The target is a bacterial HEPN domain-containing protein.

Target sequence: MKDKSDIVKAWIRKAENDLINATNSINIKPKPPLDTVCFHAQQCAEKYLKAYLVQCGINFEKTHDLGELVLLAAKVDGDFQEIIDISEKLTDYAVDIRYPLLLEEPTEEEARETIEMAEKIKEFVLSKLPR

Starting nanobody, numbered sequentially like the target: QVQLQESGGGLVQAGGSLRLSCAASGSISSIHIMGWYRQAPGKEREFVAAITRAGRTYYADSVKGRFTISRDNAKNTVYLQMNSLKPEDTAVYYCAVFDLNRGEFAYWGQGTQVTVSS

In silico complex, binder last:
């Protein structure tokens, strides 16, 4: 049986793989796959939030809605309200890859912004995890 | 479960305006994208507009510049302001909610009739 610390570390490792994919993919020439960049940025943030919930012993549904995960975390630590807005914004970008509602692709600026949002969520979660 | 209640349809002259509303009830945390589709007689249902919880909007080309979607997150209500209406906008308008985890619009209203006379 893996203990809680092993499970938290596994979620973080998978989150870092998503961040690597996003940061490498945005540099692909001549046309980076910007929707895929946004997807991996959202997945990075999702996995960091899940790592925190595992650390706290909080059950969560299978979901890609970062706002849902943040609200669960906020029940334990109200500071998580600080990241609700960027979490909901980042969730919006992952919807486009899952459902091509309007066939609108993100701009390079939007994709770089999703990486920044994922990094902010990562730094926030790491500040709340034990050392 | 999500329940949808539409209102605001009716008869209007070409060039006129209507405002549609749709109130959603159910789990607030699961209502990420709300939108409108329409279906004219003898045609397939088509996308009109959608809005995310964070406020990002999407419009079909046929309505851009004339229709504005908005949302009140506290009330879980989506609005469609329809200006400069044309006879070709005549349709039953359906409110819909996207289920992020299923990857599809999974909840639908009963529809409200919009009729634009020339």
């Amino acid at each position: 049986m893996k203990d809680k610390s092993d499970i938290v570390k596994a979620w973080i490792r998978k989150a870092e793989n998503d961040l690597i994919n996003a940061t490498n993919s945005i540099n692909i020439k001549p046309k980076p796959p910007l929707d895929t960049v946004c997807f991996h940025a959202q997945q990075c943030a999702e996995k960091y939030l899940k790592a925190y919930l595992v650390q706290c012993g909080i059950n969560f549904e299978k979901t890609h809605d970062l706002g849902e995960l943040v609200l669960l975390a906020a029940k334990v630590d109200g500071d998580f309200q600080e990241i609700i807005d960027i979490s909901e914004k980042l969730t919006d970008y992952a919807v486009d890859i899952r459902y091509p509602l309007l066939l609108e692709e993100p701009t390079e600026e939007e994709a770089r912004e999703t990486i920044e949002m994922a990094e902010k969520i990562k730094e926030f979660v790491l500040s709340k995890l034990p050392r | 479960q999500v329940q949808l209640q539409e209102s605001g349809g009716g008869l209007v002259q070409a060039g006129g305006s209507l405002r549609l509303s749709c109130a959603a009830s159910g789990s607030i945390s699961s209502i990420h994208i709300m939108g409108w589709y329409r279906q004219a007689p003898g045609k397939e249902r088509e996308f009109v507009a959608a809005i995310t919880r964070a406020g990002r909007t999407y419009y079909a080309d046929s309505v851009k510049g004339r229709f504005t979607i908005s949302r009140d997150n506290a009330k879980n209500t989506v609005y469609l302001q329809m200006n400069s209406l044309k006879p070709e906008d005549t349709a039953v308008y359906y409110c819909a909610v996207f289920d992020l985890n299923r990857g599809e619009f999974a909840y639908w209203g009963q529809g409200t009739q919009v009729t634009v006379s020339s």

All structures and binding effects here are computed estimates, not measurements.

## Round 1

Binder Thr52 hydrogen-bonds to target Asp92, Ala54 rests against target Glu88 and Lys89, and Asn101 meets target Thr63. Does changing threonine 52 to tyrosine, alanine 54 to asparagine and asparagine 101 to histidine hurt binding?

Yes, predicted binding suffers. No reliable complex emerges, so contacts cannot explain it, though tyrosine may crowd Asp92.

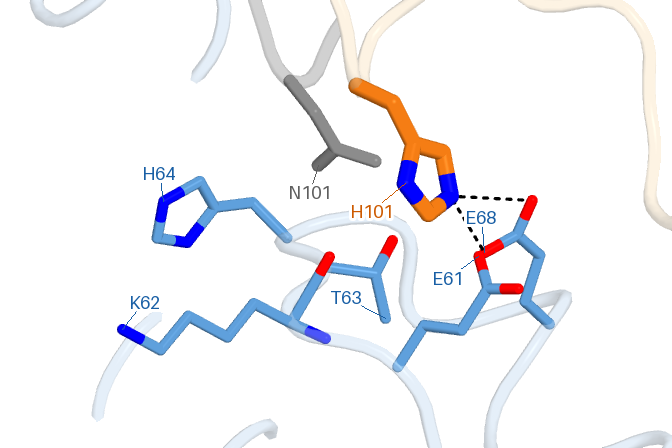
Asparagine 101 to histidine near target Thr63 and His64, with the old side chain gray, the new orange and target residues blue. Each close-up shows one of several predicted models, with close polar atoms joined by dashes; the text goes by what most predictions agree on, which may be fewer bonds.

## Round 2

Binder Ser29 grazes target Asp65 and Glu68, Arg56 salt-bridges target Asp96, and Leu100 contacts target Asp65 and Val95. Are serine 29 to arginine, arginine 56 to phenylalanine and leucine 100 to asparagine likely to harm binding?

Yes, likely harmful. The placement is uncertain, but giving up a charge pair and a nonpolar contact could be costly.

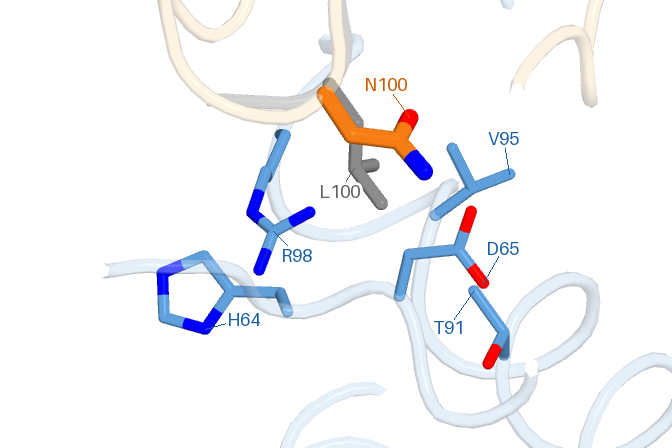
Leucine 100 to asparagine near target Asp65 and Val95.

## Round 3

Binder Thr52 bonds to target Asp92, and Asn101 touches target Thr63. Are threonine 52 to isoleucine and asparagine 101 to aspartate neutral for binding?

No, they are predicted to be detrimental. With no dependable pose, reasons are tentative: isoleucine lacks the hydroxyl, and aspartate brings negative charge toward an acidic surface.

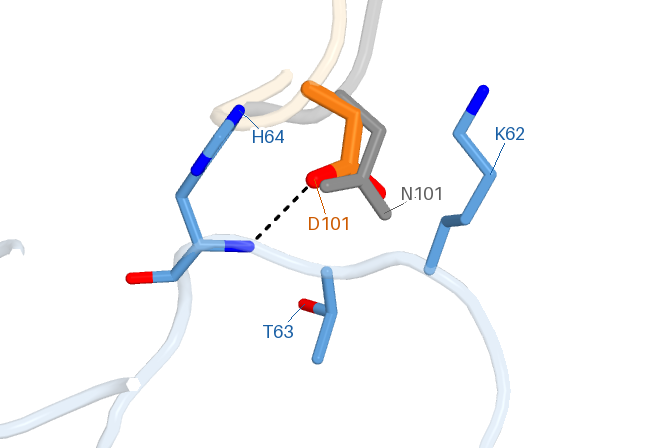
Asparagine 101 to aspartate near target Lys62, Thr63 and His64.

## Round 4

Binder Ala54 lies against target Glu88 and Lys89, and Leu100 against target Asp65 and Val95. Is complex formation favoured or disfavoured by alanine 54 to glutamine and leucine 100 to glutamine?

Disfavoured, in the prediction. The binding arrangement is unresolved, although a polar amide may suit Val95 poorly.

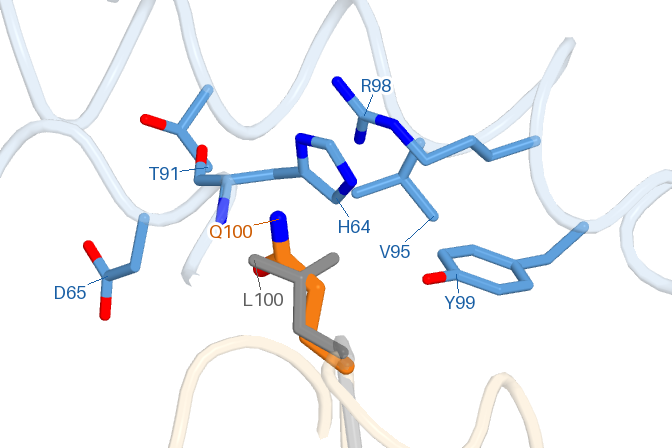
Leucine 100 to glutamine near target Asp65 and Val95.

## Round 5

Binder Ser29 skims target Glu68, Tyr58 hydrogen-bonds to target Asp96, and Phe98 meets target Tyr99. Would you expect serine 29 to histidine, tyrosine 58 to phenylalanine and phenylalanine 98 to leucine to destabilise the complex?

No, stability likely stays about the same, and the starting design remains the current lead. His29 leans on Glu68, Phe58 contacts target Leu102 and Leu103, and Leu98 gives up Tyr99. Gains and losses may cancel.

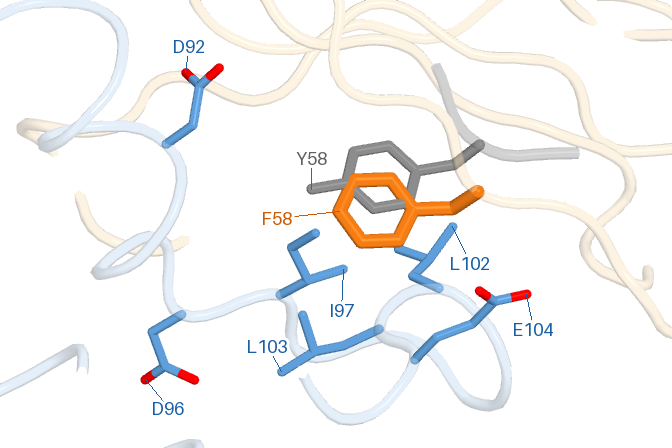
Tyrosine 58 to phenylalanine near target Asp96, Leu102 and Leu103.

## Round 6

Binder Ser29 brushes target Asp65 and Glu68, Tyr58 contacts target Asp96, Leu102 and Glu104, and Gly103 grazes target Arg98 and Tyr99. What consequence do serine 29 to arginine, tyrosine 58 to methionine and glycine 103 to asparagine have for binding?

Predicted binding becomes stronger, and this becomes the current lead. Arg29 salt-bridges target Asp65 and Glu88, Met58 settles against target Ile97 and Leu103, and Asn103 makes little contact. Charge pairing and nonpolar packing plausibly help, suggesting that Arg29's companions caused round 2's setback.

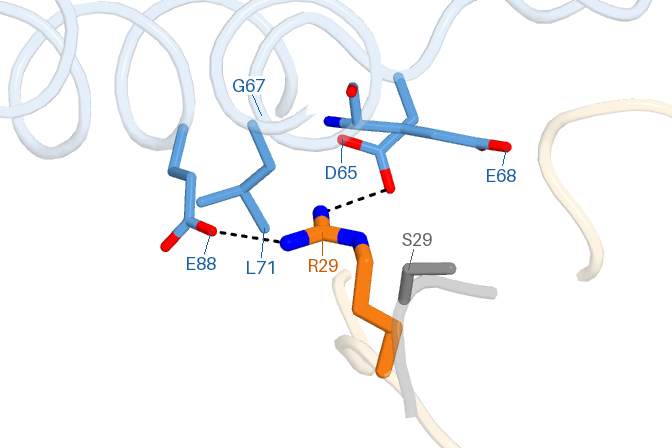
Serine 29 to arginine near target Asp65, Glu68 and Glu88.

## Round 7

Binder Ile33 contacts target Val95 and Ile97, Ala54's backbone bonds to target Asp92, and Thr57 skims target Glu104. Does changing isoleucine 33 to leucine, alanine 54 to tyrosine and threonine 57 to isoleucine hurt binding?

No, it is predicted to help, and all three replacements join the current lead. Leu33 and Ile57 keep similar contacts, while Tyr54 spreads across target Glu88, Lys89 and Asp92. That coverage may contribute, alongside new hydrogen bonds from binder Ser30 and His32 to Glu88.

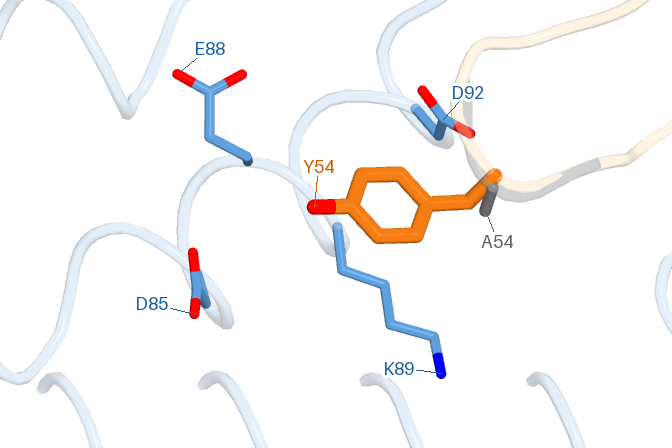
Alanine 54 to tyrosine near target Glu88, Lys89 and Asp92.

## Round 8

Binder Arg29 pairs with target Asp65 and Glu88, Tyr54 covers target Glu88, Lys89 and Asp92, and Tyr59 grazes target Leu102. Are arginine 29 to glycine, tyrosine 54 to leucine and tyrosine 59 to leucine likely to harm binding?

Yes, likely very harmful. Gly29 and Leu59 make no lasting contact, and Leu54, Ser30 and His32 all lose Glu88. Abandoning this acidic patch probably explains much of the drop.

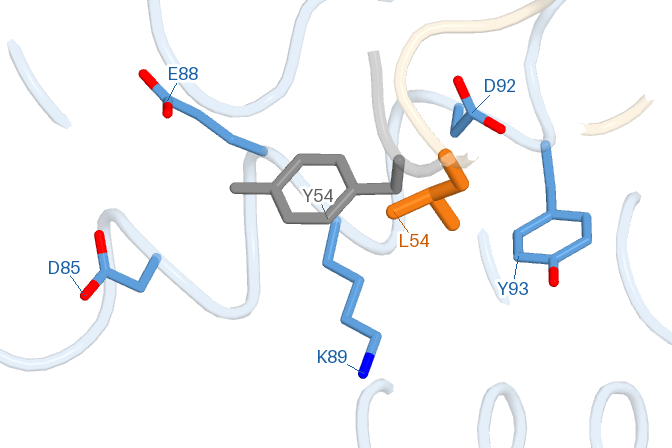
Tyrosine 54 to leucine near target Glu88, Lys89 and Asp92.

## Round 9

Binder Arg29 salt-bridges target Asp65 and Glu88, Thr52 bonds to target Asp92, and Met58 contacts target Ile97, Leu102 and Leu103. Are arginine 29 to serine, threonine 52 to serine and methionine 58 to arginine neutral for binding?

No, they are modelled as detrimental. Ser52 keeps its bond and Arg58 bonds to target Leu101's backbone, but Ser29 loses the salt bridges, the likeliest cost.

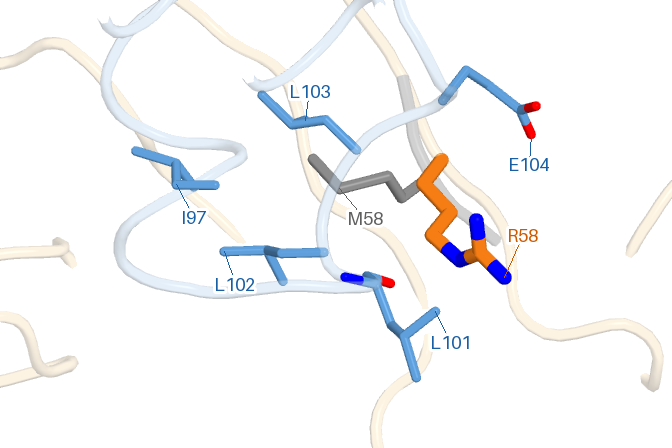
Methionine 58 to arginine near target Leu101, Leu102 and Leu103.

## Round 10

Binder Tyr54 covers target Glu88, Lys89 and Asp92, Leu100 meets target Asp65 and Val95, and Asn101 hydrogen-bonds to target Thr63. Is complex formation favoured or disfavoured by tyrosine 54 to glutamine, leucine 100 to tyrosine and asparagine 101 to glycine?

It is predicted to be disfavoured. Tyr100 reaches target His64, Thr91 and Ala94, but Gln54 loses Glu88, Gly101 loses the bond, and binder Arg29 releases Asp65. The new packing apparently cannot compensate.

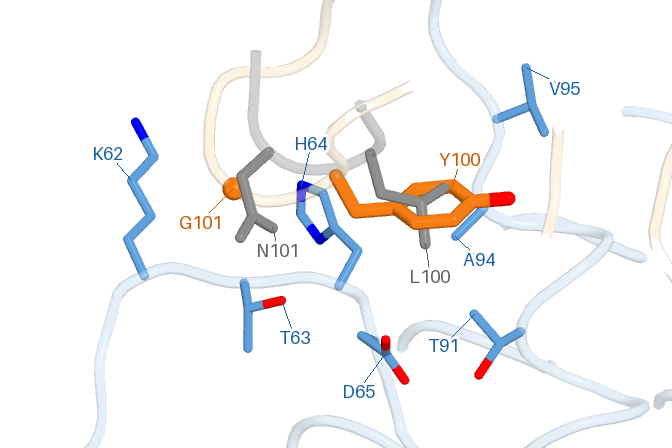
Leucine 100 to tyrosine and asparagine 101 to glycine near target Thr63, His64 and Val95.

## Round 11

Binder Leu33 contacts target Val95 and Ile97, Arg53 brushes target Glu88 and Asp92, and Gly55 has no steady partner. Would you expect leucine 33 to phenylalanine, arginine 53 to tyrosine and glycine 55 to threonine to destabilise the complex?

Yes, it is likely destabilised. Phe33 trades Ile97 for target Leu103, Tyr53 only skims Asp92, and Thr55's backbone bonds to Asp92. Binder Ser30 and His32 lose their Glu88 bonds, which may outweigh the gains.

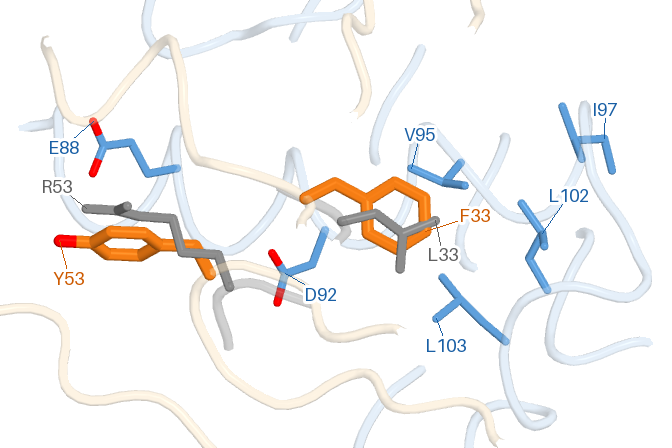
Leucine 33 to phenylalanine and arginine 53 to tyrosine near target Glu88, Asp92 and Val95.

## Round 12

Binder Tyr59 grazes target Leu102, Leu100 meets target Asp65 and Val95, and Asn103 now bonds to target Asp96. What consequence do tyrosine 59 to tryptophan, leucine 100 to tyrosine and asparagine 103 to arginine have for binding?

Predicted binding becomes much weaker. Trp59 finds no partner, and Tyr100 swaps Asp65 for target Thr91. Arg103 bonds to target His64 but approaches target Arg98, so repulsion may contribute.

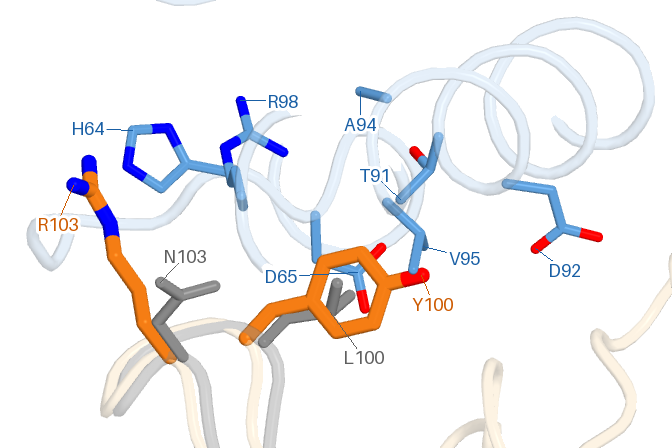
Leucine 100 to tyrosine and asparagine 103 to arginine near target His64, Val95 and Arg98.

## Round 13

Binder Thr52 hydrogen-bonds to target Asp92, and Leu100 contacts target Asp65 and Val95. Does changing threonine 52 to serine and leucine 100 to isoleucine hurt binding?

No, it is expected to help, and both enter the current lead. Ser52 retains the bond, Ile100 adds target His64, and binder Leu33 shifts onto target Leu102 and Leu103. Keeping the chemistry while adjusting shape probably improves the fit.

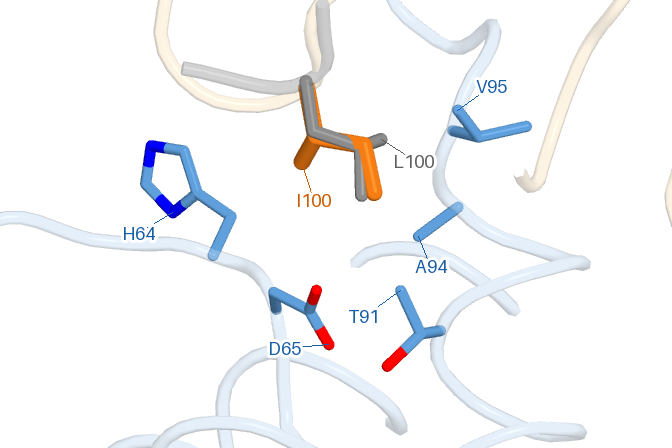
Leucine 100 to isoleucine near target His64, Asp65 and Val95.

## Round 14

Binder Ser30 bonds to target Glu88, Ile51 skims target Leu103, and Phe98 lies against target Val95, Tyr99 and Leu102. Are serine 30 to phenylalanine, isoleucine 51 to asparagine and phenylalanine 98 to arginine likely to harm binding?

Yes, likely severely. The nanobody shifts: Phe30 lands on target Glu61, Thr63 and Glu68, Asn51 loses contact, and binder Arg29 leaves target Asp65. The binder's new Arg98 makes only glancing contact, suggesting that charge suits this nonpolar patch poorly.

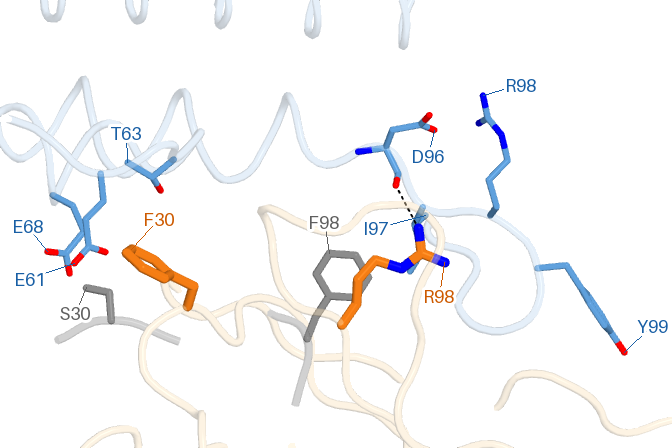
Phenylalanine 98 to arginine and serine 30 to phenylalanine near target Tyr99, Thr63 and Glu68.

## Round 15

Binder Ser52 bonds to target Asp92, Arg56 salt-bridges target Asp96, and Phe105 contacts target Tyr99 and Leu102. Are serine 52 to lysine, arginine 56 to tyrosine and phenylalanine 105 to isoleucine neutral for binding?

No, they are predicted to be highly detrimental. Lys52 bonds to Asp92's backbone, but Tyr56 disengages and Ile105 only brushes Tyr99. Losing both the salt bridge and aromatic packing probably matters.

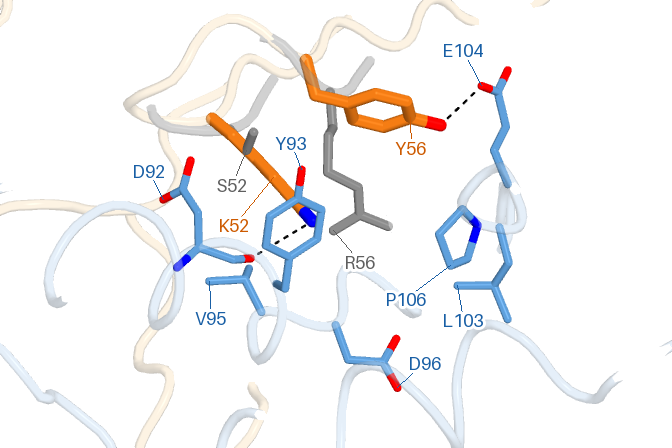
Arginine 56 to tyrosine and serine 52 to lysine near target Asp92 and Asp96.

## Round 16

Binder Arg56 grips target Asp96 and the backbones of Asp92 and Glu104. Binder Phe98 contacts target Val95, Tyr99 and Leu102, while Ile100 meets target His64, Asp65 and Val95. Is complex formation favoured or disfavoured by arginine 56 to lysine, phenylalanine 98 to leucine and isoleucine 100 to threonine?

Strongly disfavoured, in the prediction. Lys56 turns to target Glu110, Leu98 loses Leu102, and Thr100 retains only His64. Positive charge alone may not reproduce arginine's bonding network, and the smaller side chains cover less surface.

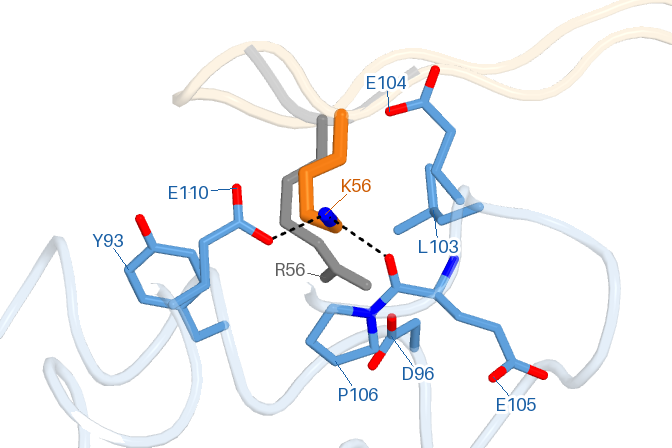
Arginine 56 to lysine near target Asp96, Glu104 and Glu110.

## What the predictions favour

The best design comes from round 13 and is predicted to bind far better than the start. It carries Arg29, Leu33, Ser52, Tyr54, Ile57, Met58, Ile100 and Asn103.

Final sequence: QVQLQESGGGLVQAGGSLRLSCAASGSIRSIHLMGWYRQAPGKEREFVAAISRYGRIMYADSVKGRFTISRDNAKNTVYLQMNSLKPEDTAVYYCAVFDINRNEFAYWGQGTQVTVSS

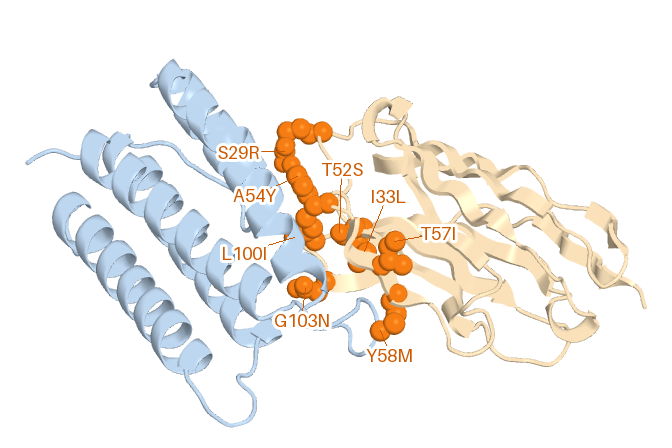
The final complex, with the target pale blue, the binder pale orange and changed side chains as orange spheres.

Because replacements came in groups, individual preferences are inferences. Against the target's acidic residues, the predictions favour binder Arg29 for Asp65 and Glu88, Arg56 for Asp96, and a small hydroxyl side chain at 52 for Asp92. Binder Ser30, His32, Arg53 and a broad tyrosine at 54 also engage target Glu88, while Asn101 bonds to target Thr63.

Target Val95, Tyr99, Leu102 and Leu103 call for nonpolar partners: binder Leu33, Met58, Phe98, Ile100 and Phe105. The predictions discourage removing the arginine at binder position 29 or 56, adding bulk at 30 or 52, placing polar side chains or tyrosine at 100, and putting positive charge at 98 or 103.